Researcher: The target is a DUF4189 domain-containing protein from Lysobacter, possibly just one domain of it: MKTRALAWLFLLICGVAKAEQGCAPGFYPGGMQPGGPICVPSPGYGTTNNTADAGGGTVWANRWGAVALGEGDDGVSVAGVAEGLPSRGKAKRAAITDCESGGGHKCEIFVSYTNQCITLATGGGYTSGGTAASVQEADSVALSRCSANSSGTCRVLYQACSLPEKVR

The starting design is a helical minibinder: QSDIDFAEELIREFLREVDETNASQEERLQIMQEYARRIAEGGVSRETRRRFIRRLRENPKAREFAPDFNFFLNRYQRRRR

Structure prediction before any mutation:
């Protein structure tokens, strides 16, 4: 009776303790950016830019993504995307190029991000984005923003994660 | 020329499947992704892609898919090179 209730409360508490993780094994939420925390390598890991590593053998590089929006025919947005790139500048240029390849005019950076996941949502001619440590959180942010700004039914158009990459 | 004929055949199939399913928006998105993948596997040129998207926009039953289709087709063609 009361003993069984306590046992189930323990199981529920343990399950909830891991629910905030959206990062791959070896990463944890460590920093804040728009849309939530970013994924960082395990404790003791040095910065990837200088390859210094207090632990010795493993080196991680930051990975970047970006989204560009442009004007397409009929006034509907065209999106270009890039993920998994070694710098913000490379990600931005790739997203612009992708937007132009898709027929976009006046393509401009909508968002760029590092060591996170992104969702792009669309509906009723409106496009929104969300970044977070996991795709599930990014979906929630993007869909909520889309619904707040569109009377049409919102749907996920694009998801990606640009998480740190082992380079050694 | 053969790329144009291939794209036209797929447009006709796509429109038929969309009409037949009376599908939810999610189901229509999945169908569109499948056809975009098939078109990209056929190696269509950028010009053929533009013509395909234009024809989608010209069809009242299909025009709502043109922006999404353009996005997926561009993604699949980019991955090939």
């Amino acid at each position: 009776m009361k003993t069984r209730a306590l046992a189930w409360l323990f199981l529920l508490i343990c399950g909830v303790a891991k629910a905030e993780q959206g990062c791959a094994p070896g990463f944890y939420p460590g920093g804040m950016q728009p849309g939530g925390p970013i994924c960082v390598p395990s404790p003791g890991y040095g910065t990837t830019n200088n390859t210094a590593d207090a632990g010795g053998g493993t080196v991680w590089a930051n990975r970047w993504g970006a989204v560009a929006l442009g004007e397409g025919d009929d006034g509907v947005s065209v999106a270009g995307v890039a993920e998994g790139l070694p710098s913000r500048g490379k990600a931005k240029r790739a997203a612009i190029t992708d937007c132009e390849s898709g027929g976009g005019h006046k393509c401009e950076i909508f968002v760029s991000y590092t060591n996170q996941c992104i969702t792009l949502a669309t509906g009723g001619g409106y496009t929104s984005g969300g970044t977070a440590a996991s795709v599930q959180e990014a979906d929630s942010v993007a869909l909520s923003r889309c619904s707040a700004n569109s009377s049409g039914t919102c749907r996920v158009l694009y998801q990606a994660c640009s998480l740190p990459e082992k380079v050694r | 020329q053969s790329d144009i004929d291939f794209a036209e055949e797929l447009i006709r199939e796509f429109l038929r499947e969309v009409d037949e399913t009376n599908a939810s928006q999610e189901e229509r998105l999945q169908i569109m992704q499948e056809y975009a993948r098939r078109i990209a596997e056929g190696g269509v040129s950028r010009e053929t892609r533009r013509r395909f998207i234009r024809r989608l926009r010209e069809n009242p039953k299909a025009r709502e898919f043109a922006p999404d289709f353009n996005f997926f087709l561009n993604r699949y063609q980019r991955r090939r090179r």

What is the site like?

Modeller: It spans target strands bearing Val76, Ala79, Val81 and Leu157, loops, and a helix bearing Asp98. All structures and outcomes here are computed, not measured.

Researcher: The start has no reliable pose, so its contacts are unknown. Does P67D/F72A/N74H/R78Y, in binder helix 4, damage predicted binding?

Modeller: Yes, binding likely suffers. This design also lacks a reliable pose, so contacts cannot explain why. The start remains the running best.

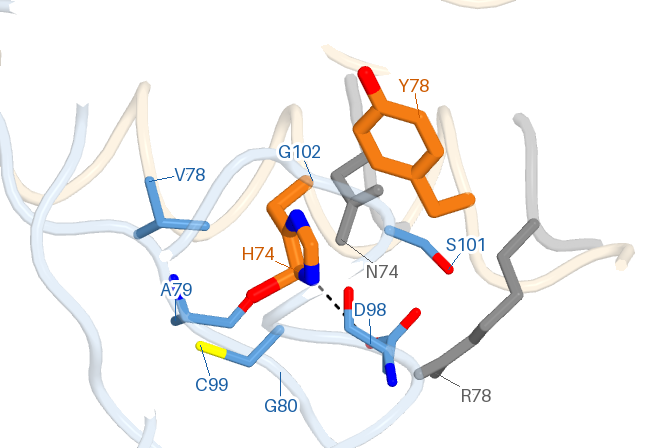
N74H and R78Y near target Asp98 and Ser101, with old side chains gray, new ones orange and target residues blue. Dashes in these pictures mark polar contacts in a single prediction; the text follows the consensus of the predictions, so the two can differ.

Researcher: Does R57K, in helix 3, outperform the running best?

Modeller: It does, by a large predicted margin, and carries forward. A defined pose appears, with binder Lys57 against target Val76 and hydrogen-bonded to target Asp74's backbone. Lysine's slimmer tip may fit better there.

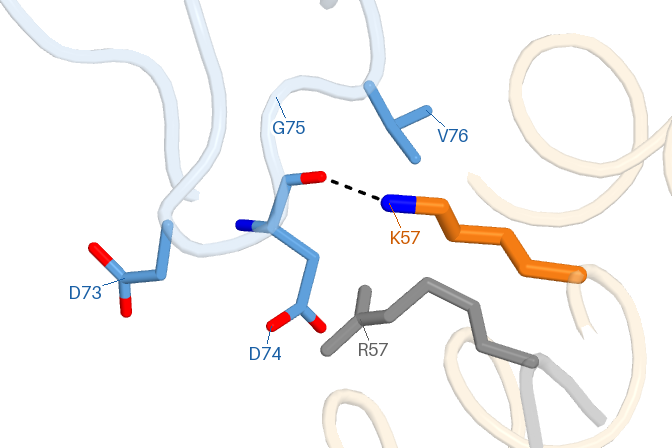
R57K beside target Asp74 and Val76.

Researcher: Next is I53G/D68R/N70Q/F71L. Binder Ile53 touches target Val76, Asp68 pairs with target Arg155, Asn70 bonds to target Gly102's backbone, and Phe71 covers target Ala79, Val81, Leu157 and Tyr158. Better, worse or tie?

Modeller: Far worse in prediction, with no settled pose. Lost hydrophobic bulk and a positive charge facing target Arg155 are plausible causes, though neither is isolated.

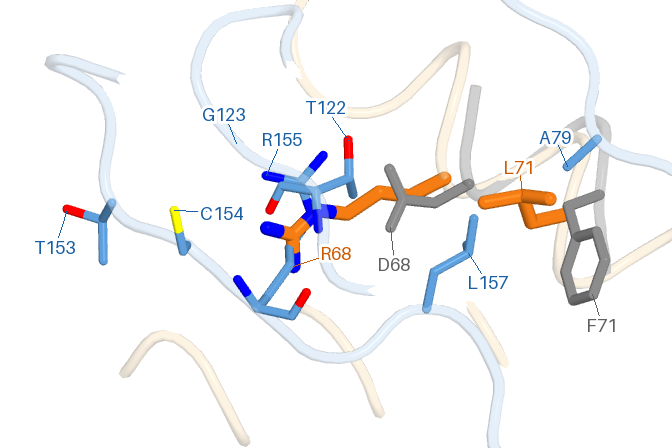
F71L and D68R, overlaid on the earlier pose, near target Arg155 and Leu157.

Researcher: Binder Asn74 hydrogen-bonds to target Asp98 and Ser101. What is your verdict on N74Q?

Modeller: Strongly unfavourable; predicted binding drops and the pose is lost. Glutamine's extra carbon probably pushes its amide out of register with those partners.

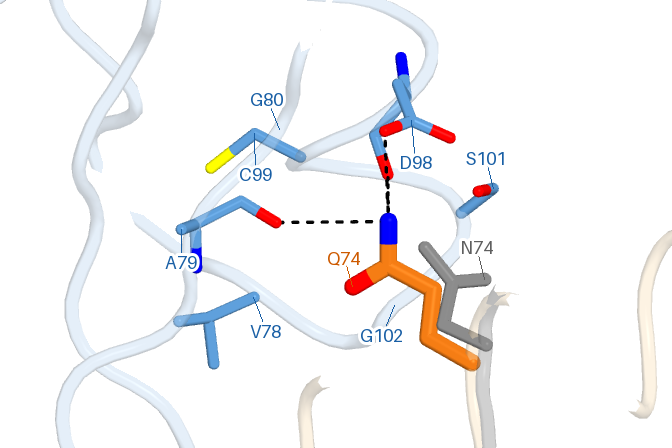
N74Q near target Asp98, Ser101 and Gly102.

Researcher: Binder Arg75 lies on target Val81 and forms a salt bridge with target Glu83. How would you classify R75V?

Modeller: Sharply affinity-reducing in the model, leaving no dependable pose. Valine offers neither charge nor reach, and suits helices less well.

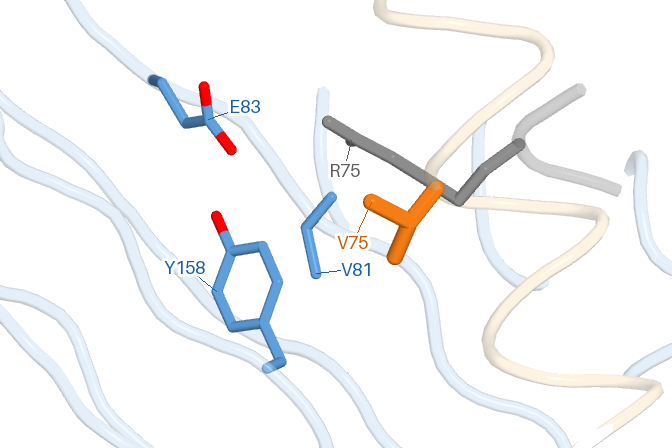
R75V near target Val81 and Glu83.

Researcher: Does R54Y/F65E/F71L/R78L weaken the hold? Binder Arg54 and Arg78 pair with target Asp74 and Asp98 respectively, Phe65 leans on target Arg155, and Phe71 covers the hydrophobic strands.

Modeller: Yes, the predicted hold is much reduced, and the pose is unresolved. Removing salt bridges and aromatic packing together may be too much.

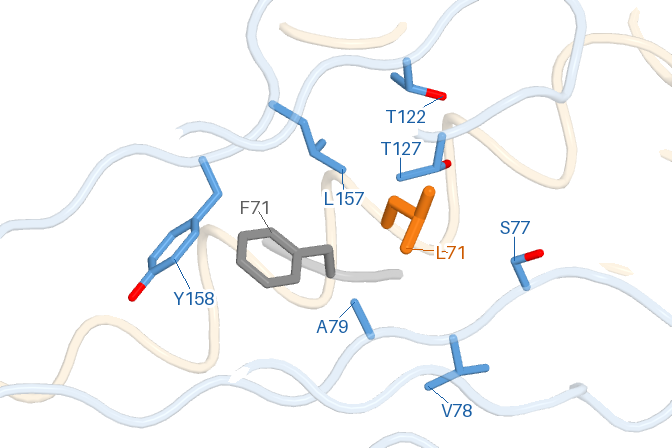
F71L near target Ala79, Leu157 and Tyr158.

Researcher: Does R50Y/R54T/F65P/D68M harm the interface? Binder Arg50 and Arg54 pair with target Asp73 and Asp74, while binder Phe65 and Asp68 meet target Arg155.

Modeller: Yes, binding likely suffers badly, and no clear pose survives. The design gives up charge pairing on both sides of the site, which may explain it.

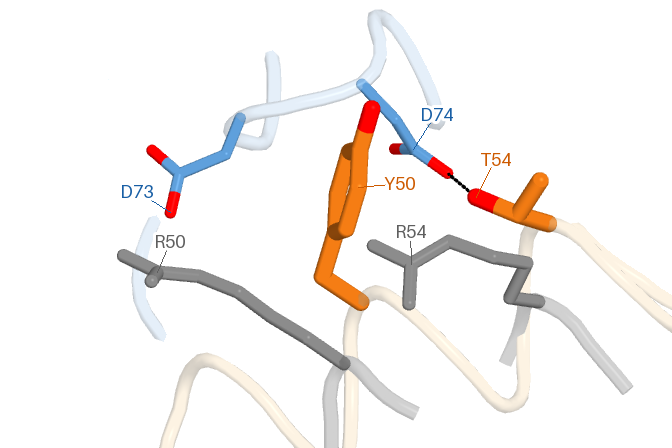
R50Y and R54T beside target Asp73 and Asp74.

Researcher: Binder Pro67, early in helix 4, touches target Val76. Does P67F beat the running best?

Modeller: Yes, it is predicted to, and takes its place. Binder Phe67 reaches target Ser77, Val78, Ala79, Thr122 and Leu157, probably burying strand surface that proline leaves open. Binder Arg49 also gains contact with target Gly102.

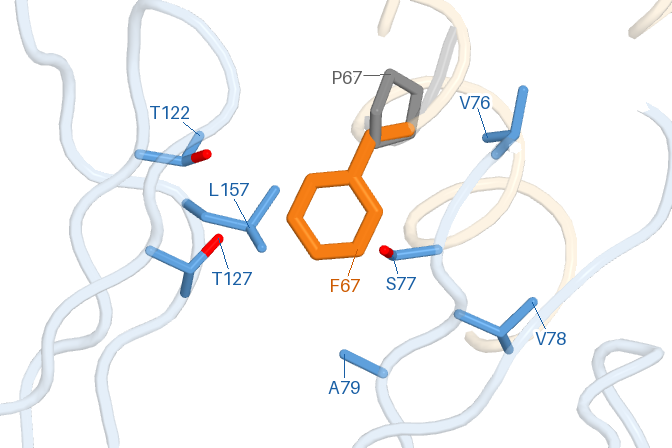
P67F among target Ser77, Val78, Ala79, Thr122 and Leu157.

Researcher: In F6K/S45G/E58H/N74H, only binder Asn74 has steady contacts, with target Asp98, Ser101 and Gly102. Better, worse or tie?

Modeller: Better, as modelled, and all are kept. Binder His74 preserves the hydrogen bonds and adds packing against target Ser101, while binder Arg78 bonds to target Val81's backbone. The compact ring may place its polar atoms where glutamine cannot, but no replacement earns individual credit.

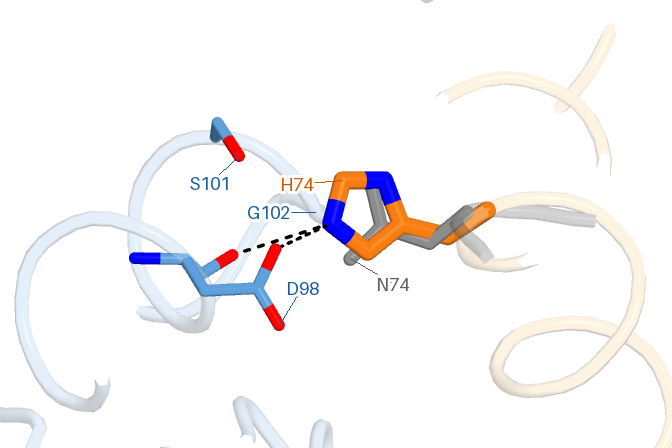
N74H beside target Asp98, Ser101 and Gly102.

Researcher: Binder Arg12, in helix 1, has no lasting target contact. Your verdict on R12Q?

Modeller: Neutral; predicted binding is flat, so it is not adopted. Binder Gln12 also stays clear of the target, and binder Arg78 loses that backbone bond at little apparent cost.

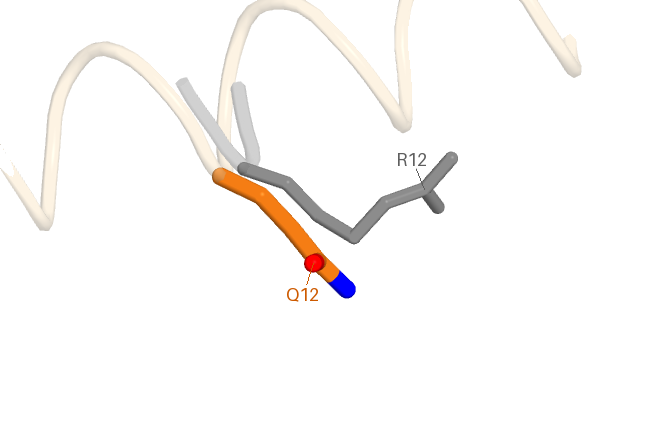
R12Q, with no target residue close enough to draw.

Researcher: How would you classify R28I/Q33K/R79A? These binder positions, in helices 2 and 4, make no steady contact.

Modeller: Affinity-enhancing in prediction, and it becomes the running best. The new residues make none either, but binder Glu64 gains a salt bridge with target Arg155 and a bond to target Gly124's backbone. The effect seems indirect, and its source is unclear.

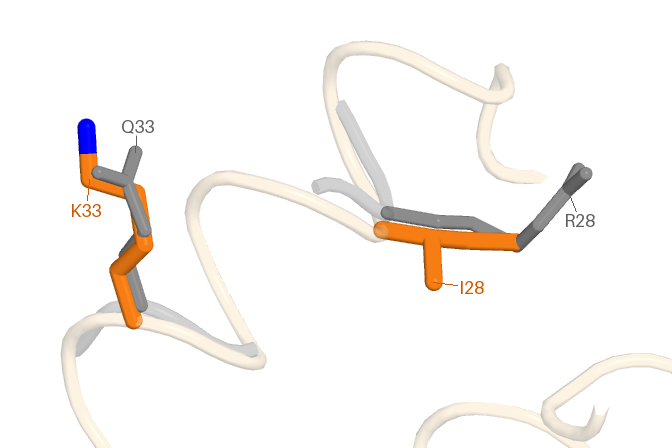
R28I and Q33K, with no target residue close enough to draw.

Researcher: Does R50K loosen the hold, given binder Arg50's salt bridge with target Asp73?

Modeller: No, the predicted hold is about the same, and the running best stands. Binder Lys50 still touches target Asp73, but binder Arg46 takes over the bridge, perhaps compensating.

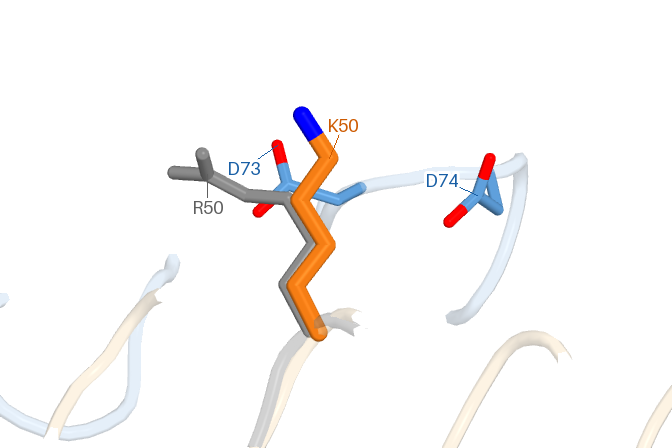
R50K beside target Asp73 and Asp74.

Researcher: Does R50N/F71L/R78A damage binding? Binder Arg50 and Arg78 pair with target Asp73 and Asp98, and Phe71 spans the hydrophobic strands.

Modeller: Yes, binding likely suffers. Binder Asn50 hydrogen-bonds to target Asp73, but binder Ala78 loses contact and Leu71 retains only target Leu157. Leucine seems too small for this patch, though it is never tried alone.

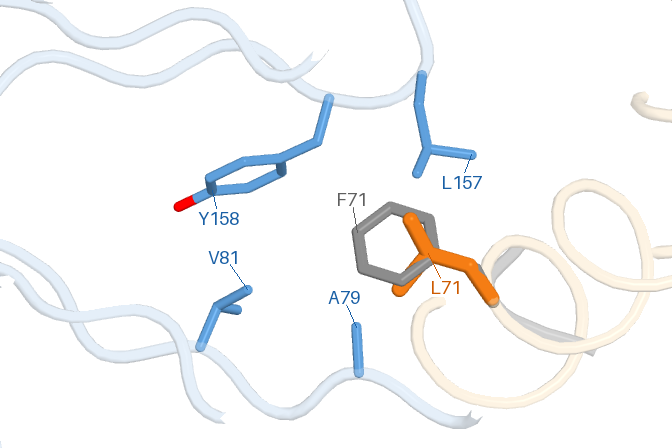
F71L near target Ala79, Val81, Leu157 and Tyr158.

Researcher: Does R50Y/E64Y/F65Q/R78Q outperform the running best? It replaces those same binder arginines, plus the loop residues Glu64 and Phe65, which meet target Arg155.

Modeller: No, it is predicted to underperform greatly. All the replaced salt bridges vanish, binder Gln65 only grazes target Arg155, and binder Arg75 leaves target Glu83 for Asp98. Neutral side chains apparently serve this charged rim poorly.

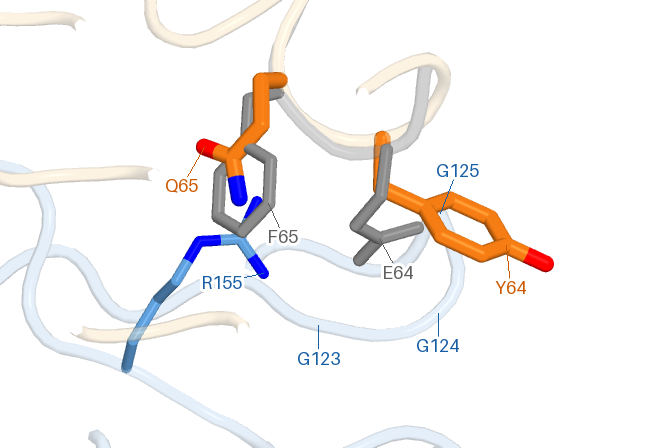
E64Y and F65Q near target Gly124 and Arg155.

Researcher: In R50K/I53V/E64D/F72H, the old binder residues touch target Asp73, Val76, Arg155 and Leu157, respectively. Better, worse or tie?

Modeller: A predicted tie, so nothing carries forward. Binder Lys50 bridges to target Asp73 and Val53 still meets target Val76. Binder Asp64 keeps only a backbone bond to target Arg155, and His72 scarcely reaches target Leu157, suggesting the lost contacts are secondary.

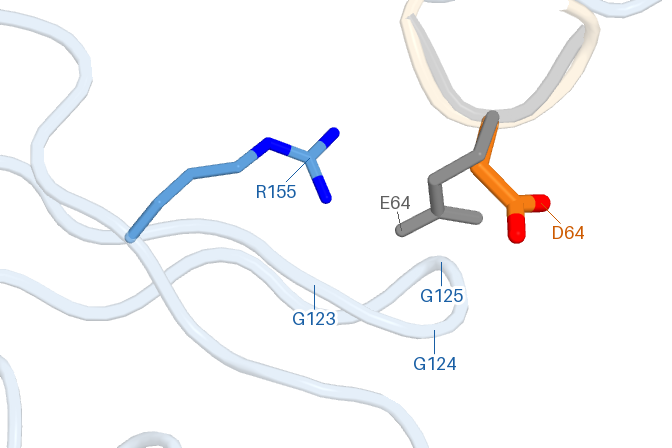
E64D near target Gly124 and Arg155.

Researcher: Binder Arg49 bonds to target Ser101's backbone and touches target Gly102. Your verdict on R49T?

Modeller: Neutral; computed binding barely moves, and it is not kept. Binder Thr49 has no steady contact, so those interactions look dispensable.

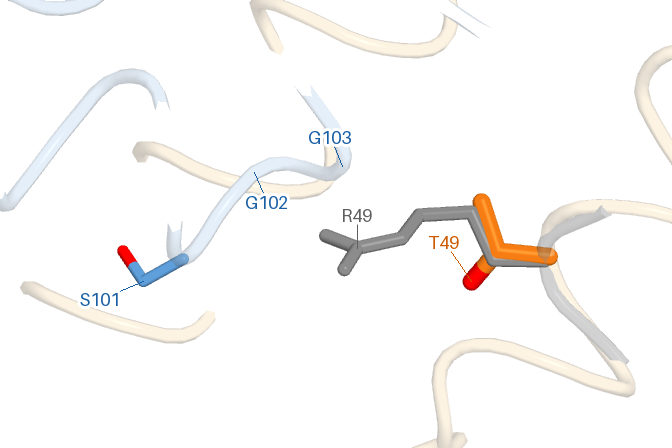
R49T near target Ser101 and Gly102.

Researcher: Which design is best overall?

Modeller: The one combining R57K, P67F, F6K/S45G/E58H/N74H and R28I/Q33K/R79A, predicted to bind far better than the start, with a well-defined interface: QSDIDKAEELIREFLREVDETNASQEEILQIMKEYARRIAEGGVGRETRRRFIRRLKHNPKAREFAFDFNFFLHRYQRARR

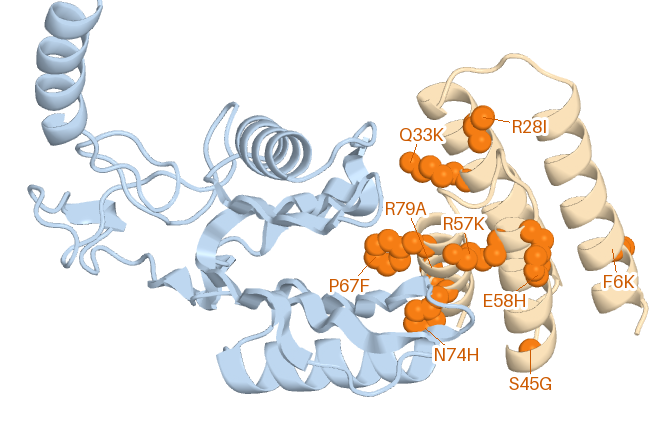
The final complex, with the target pale blue, the binder pale orange and changed side chains as orange spheres.

Researcher: What does this target want from a binder?

Modeller: The predictions favour a hydrophobic centre with a complementary charged rim. Binder Phe67 and Phe71 cover the strands, while Lys57 and Ile53 meet target Val76. Binder position 74 suits histidine or asparagine, bonding to target Asp98 and Ser101. Binder Arg75 pairs with target Glu83, and positive residues at binder positions 50, 54 and 78 face target aspartates. Binder Asp68, Glu64 and Phe65 surround target Arg155.

Binder positions 12 and 49 look tolerant. The predictions disfavour glutamine at 74 and valine at 75 and, on evidence from combined replacements only, shrinking Phe71 or removing several salt bridges at once.